# Minibinder design against UPF0235 protein K9W46_05680

The most distinctive residue of this site was a phenylalanine on a short helix, where it formed a hydrophobic patch with a valine and a leucine. Loops and the charged face of another helix flanked the patch. The target was UPF0235 protein K9W46_05680 from Heimdallarchaeum, possibly a single domain of it, and the binder was a three-helix miniprotein of 73 residues. All complexes were modeled, so the binding outcomes are predictions rather than measurements.

Target sequence: MQQQQDSLPKYKVRKLFSHPYFSIKKQSIFLKIYVKTRSPKEKIVVEEDKVVVFVKKPPDKGKANKEIISFLSKELNCSSNDIEIVSGMKSHFKTLKIDNKSEEEIIKFLERFKE

Starting binder: NPFMSRKERLVYLLRLMAQIIEEAGSDDEDNRQTYLGVIKNGDKYTDAQIDYYVKNARKMLRKVRAAKAAAAQ

Each mutant was made from the working design, the best binder up to that point, and compared with it. All mutations were in the binder.

## The hydrophobic patch and its rim

L13→K with V64→A was flagged for a predicted loss of affinity. Binder L13, on helix 1, had grazed target F17, while V64, on helix 3, had rested against target Y11. The mutant had no reliable bound pose. A charge beside the patch or reduced cover for the tyrosine could have been responsible.

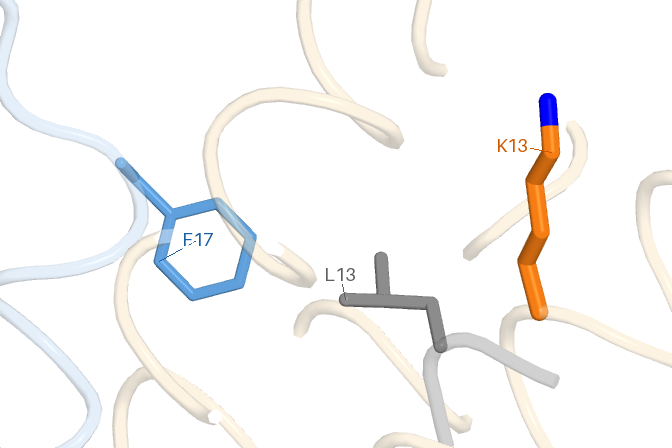
L13→K near target F17, overlaid on the earlier pose, with the old side chain gray, the new one orange and target residues blue. Throughout, dashed lines are the polar contacts of just the one model drawn; the discussion ignores those that don't recur across predictions.

After D30→E, modeled binding moved neither up nor down. On helix 2, the aspartate had formed a salt bridge with target R14. The longer glutamate reached target K12 as well, perhaps to little effect because water screens exposed charges. D30 stayed for the time being.

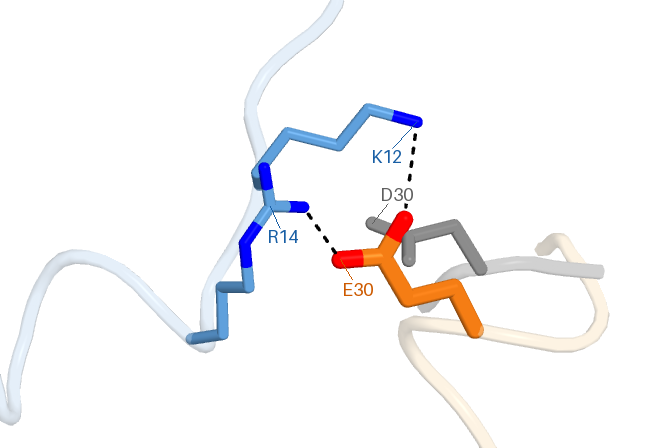
D30→E with target K12 and R14.

With S26→Q, A48→V and K68→R, the binder was predicted to bind more strongly. Loop residue S26 had hardly reached target Y11, whereas glutamine hydrogen-bonded to the backbone of target P9 and Y11 and lay against K10. On helix 3, A48 had touched target E104, and valine met I107 and K108. R68 kept the contact with target L8. The added hydrogen bonds and nonpolar contact were both plausible contributors, and all three mutations entered the working design.

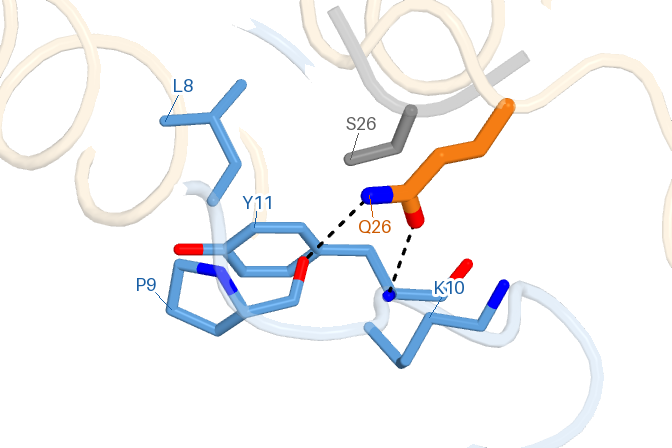
S26→Q with target L8, P9, K10 and Y11.

M17→A registered as a predicted affinity loss. From helix 1, the methionine had spanned target V13, L16 and F17, but alanine only brushed V13 and L16. Binder I20 also lost touch with target V13. The patch appeared to need a long nonpolar side chain here, and M17 was retained.

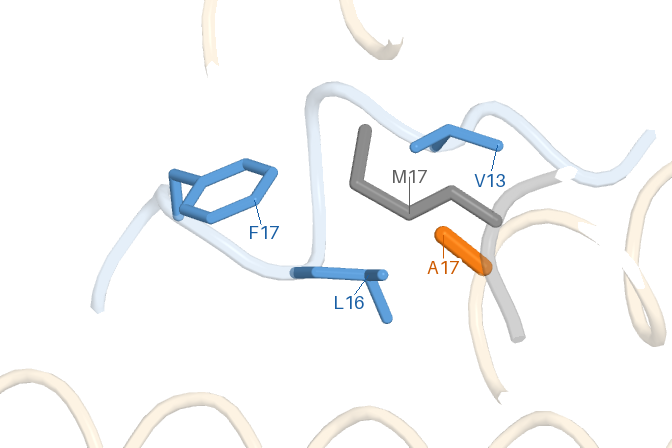
M17→A with target V13, L16 and F17.

## Helix 3 and the polar flanks

E23→M, Y52→W and Y53→H together moved modeled binding downward. Binder E23 had only skimmed target L8. Y52 had hydrogen-bonded to target H19 and the S18 backbone, while Y53 had lain against target F17 and hydrogen-bonded to E103. No dependable pose emerged. Losing the tyrosine hydroxyls was a possible cause, though no mutation was isolated.

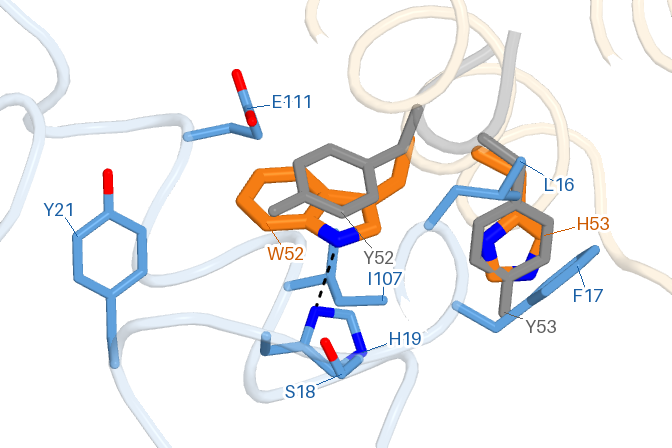
Y52→W and Y53→H with target residues including F17, S18, H19 and I107.

The mutant combining D30→E and T46→S was expected to bind more tightly than the working design. E30 again paired with target K12 and R14. In the loop before helix 3, serine kept threonine's hydrogen bond to target E104 without its packing, and binder Y52 lost its bond to the target S18 backbone. Since D30→E alone had been neutral, the serine or the combination may have mattered, but the contacts did not show how. Both were carried forward.

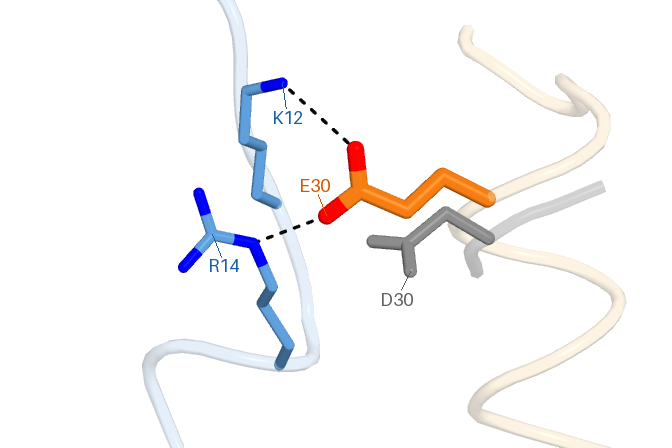
D30→E with target K12 and R14.

Y35→V, D43→S and Y52→Q were jointly flagged for a large predicted loss. Positions 35 and 43, on helix 2, made no lasting target contact before or after. Y52 had sat against target H19 and I107, whereas glutamine merely grazed target E111, and the bond from binder S46 to target E104 disappeared. The missing ring was the likeliest explanation.

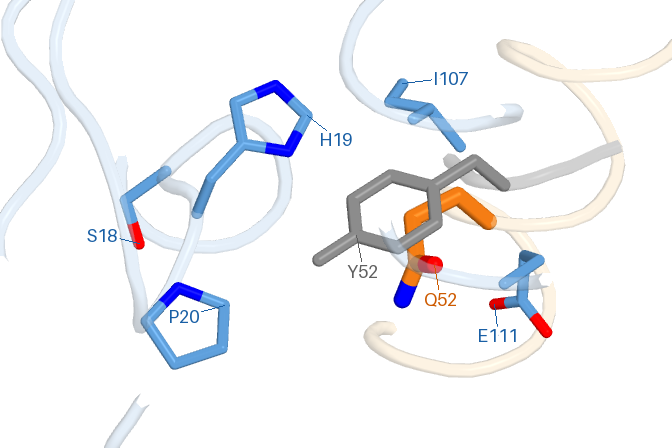
Y52→Q with target S18, H19, P20, I107 and E111.

With N56→Q, computed binding rose. On helix 3, asparagine had touched target L16 and hydrogen-bonded to its backbone. Glutamine kept only the packing, but binder Y52 regained its bond to the target S18 backbone. The longer side chain may have let the helix settle more favorably, and Q56 joined the working design.

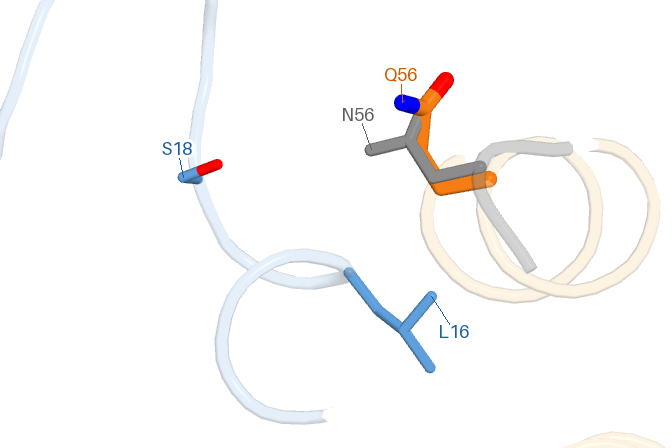
N56→Q with target L16 and S18.

## Contacts across helices 2 and 3

A binder carrying E30→T, V48→Y and M60→D was predicted to bind far more weakly, and it had no credible pose. Threonine could not replace the salt bridges to target K12 and R14. Tyrosine may have crowded the space valine had filled against target E104, I107 and K108. Aspartate put a charge where methionine had covered target Y11 and L16. Any of these could have contributed.

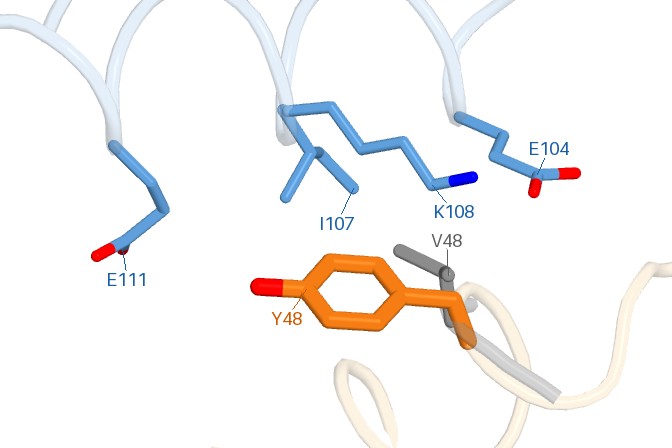
V48→Y overlaid on the earlier pose, with target E104, I107, K108 and E111.

N31→E, A57→E and V64→W drew a flag for a steep predicted drop in affinity, with no trustworthy pose. The amide of binder N31 had hydrogen-bonded to the backbone of target Y11 and V13, and glutamate cannot ordinarily donate such bonds. A57 had touched target L16, a poor neighbor for a charge, and tryptophan may have been too bulky for valine's place against target Y11. Their effects could not be separated.

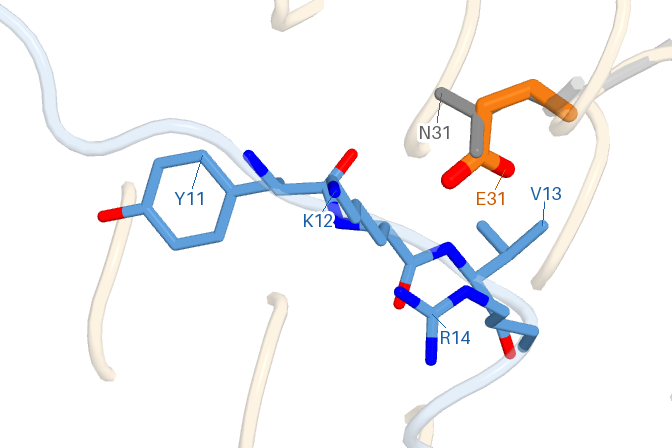
N31→E overlaid on the earlier pose, with target Y11, K12, V13 and R14.

After V48→A, Y52→E and Q56→N, modeled binding fell sharply and the pose became uncertain. Two mutations restored starting residues, undoing valine's fit against target I107 and K108 and shortening the side chain on target L16. Both residues had been compatible with a bound pose, so suspicion fell mostly on glutamate replacing the ring beside target H19 and I107.

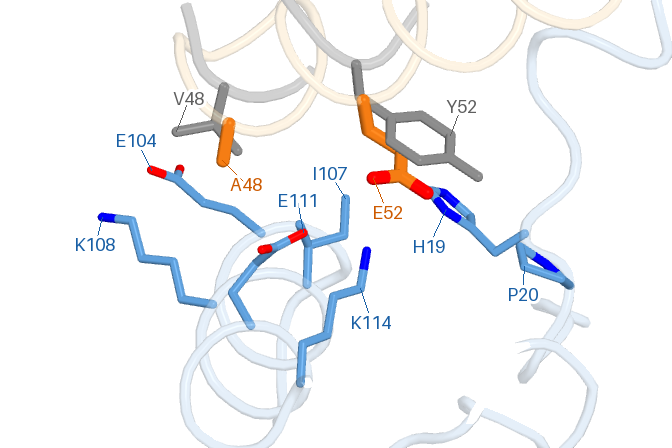
Y52→E and V48→A with target residues including H19, E104, I107 and K108.

Y52→Q alone gave a binder expected to bind far more weakly. Tyrosine had hydrogen-bonded to target S18 and H19 and packed against H19 and I107, while glutamine scarcely reached H19. Hydrogen bonds from binder S46 and Y53 to target E104 and E103 vanished too. This isolated position 52 and suggested that its tyrosine steadied the whole flank.

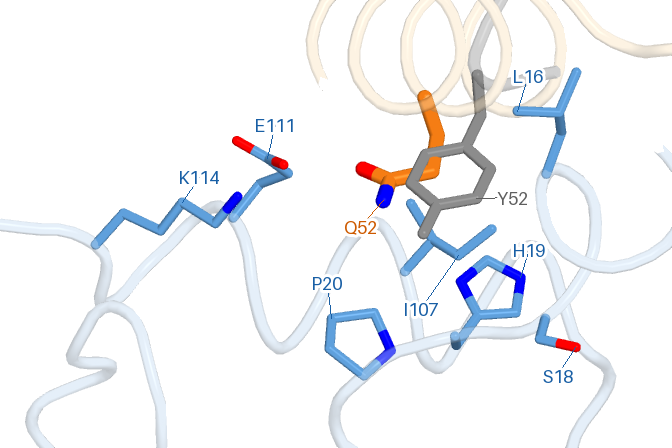
Y52→Q with target residues including S18, H19 and I107.

## The patch and the tyrosine-bearing loop

M17→H, Q56→T and V64→R were flagged for a severe predicted loss, and no convincing pose was found. Polar histidine replaced the methionine over target V13, L16 and F17, a shorter threonine replaced the glutamine on L16, and arginine replaced the valine against Y11. Poorer nonpolar cover was a reasonable inference for the set.

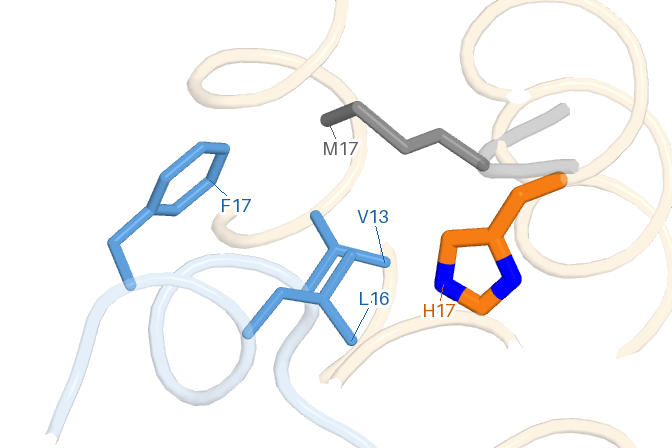
M17→H overlaid on the earlier pose, with target V13, L16 and F17.

R9→K, I20→G and V64→L shifted modeled binding upward. Binder position 9 had no persistent target contact either way. On helix 1, glycine gave up isoleucine's contact with target V13 and only brushed Y11, while leucine maintained the packing on Y11. Binder M60 gained target V13 and K15, and Y53 gained L16, although M17 lost F17 and A57 lost L16. Removing bulk may have allowed this repacking, but no mutation was tested alone. All three were kept.

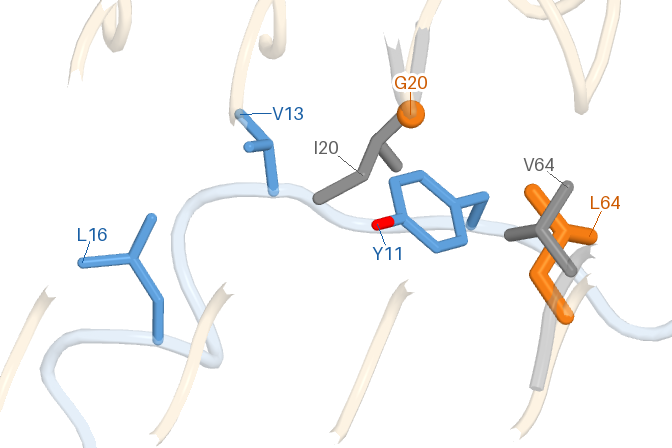
I20→G and V64→L with target Y11, V13 and L16.

## The periphery

The F3→N mutant was predicted to bind about as strongly as the working design. Neither side chain, in the binder's N-terminal loop, held a contact with the target, which fit the unchanged outcome. The mutation was not kept.

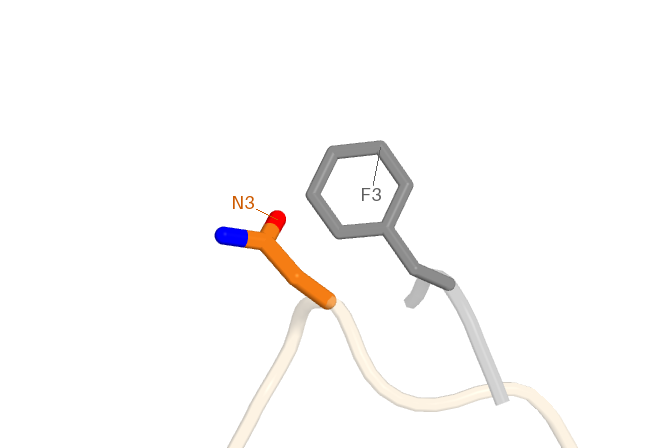
F3→N, with no target residue near enough to be drawn.

D43→S with K55→R registered as no real change in predicted affinity. Binder position 43 remained out of steady contact. On helix 3, K55 had sat near the like charge of target K114, and arginine formed a salt bridge with target E111. That pairing was perhaps too exposed to matter, and neither mutation was adopted.

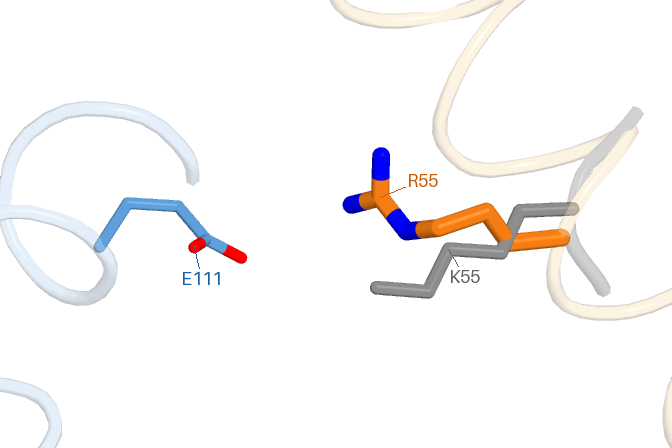
K55→R with target E111.

After M17→D and A67→D, computed binding dropped steeply, leaving no reliable pose. Binder M17 had covered target V13 and L16, and A67, late in helix 3, had just reached target L8. Burying a carboxylate on the patch would be costly and was the likelier cause, although the second aspartate could have contributed.

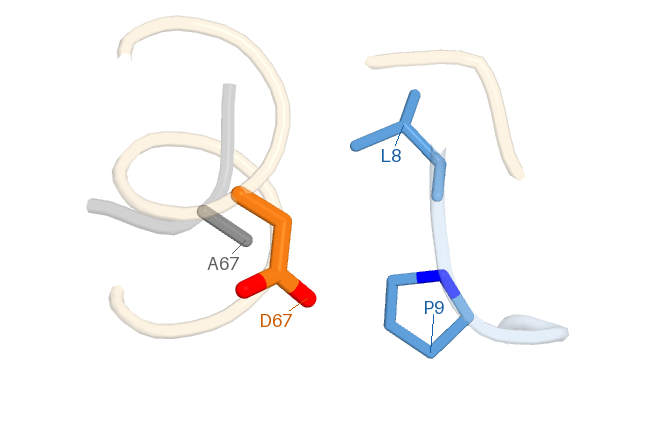
A67→D overlaid on the earlier pose, with target L8 and P9.

## What the target wanted from a binder

The best design came from the R9→K, I20→G and V64→L mutant and also carried S26→Q, D30→E, T46→S, A48→V, N56→Q and K68→R. It was predicted to bind far better than the starting binder, with a confidently modeled interface.

Final binder: NPFMSRKEKLVYLLRLMAQGIEEAGQDDEENRQTYLGVIKNGDKYSDVQIDYYVKQARKMLRKLRAARAAAAQ

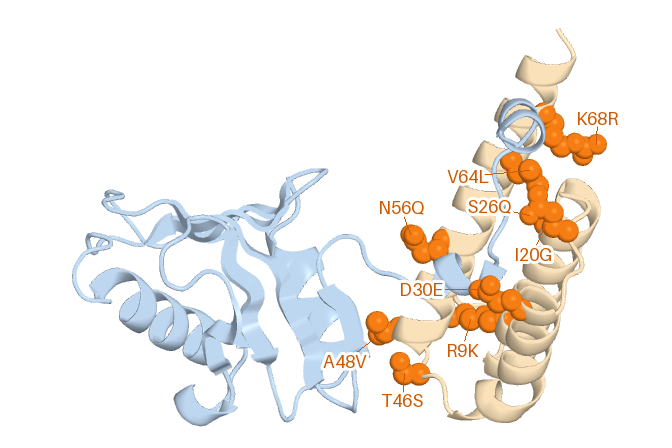
The final complex, with the target pale blue, the binder pale orange and side chains that differ from the start as orange spheres.

The predictions favored nonpolar cover for target Y11, V13, L16 and F17, supplied by binder M17, I21, V38, Y53, M60 and L64. Single mutations most clearly supported a long hydrophobic side chain at binder position 17, tyrosine at 52 against target H19 and I107, and glutamine over asparagine at 56.

Around that core, the favored design used the amides of Q26 and N31 to hydrogen-bond with the backbone of the target stretch from P9 to V13. It placed a compact valine at 48 against target I107, an acid at 30 beside target R14, and hydrogen-bond donors at 46, 49 and 53 facing target E103 and E104. These choices rested on contacts and combined mutations, so they were less certain.

The predictions argued against shortening M17, replacing Y52 and, more tentatively, putting charges against the hydrophobic patch or large aromatics at 48 and 64. Extra salt bridges at the rim brought no clear predicted gain by themselves.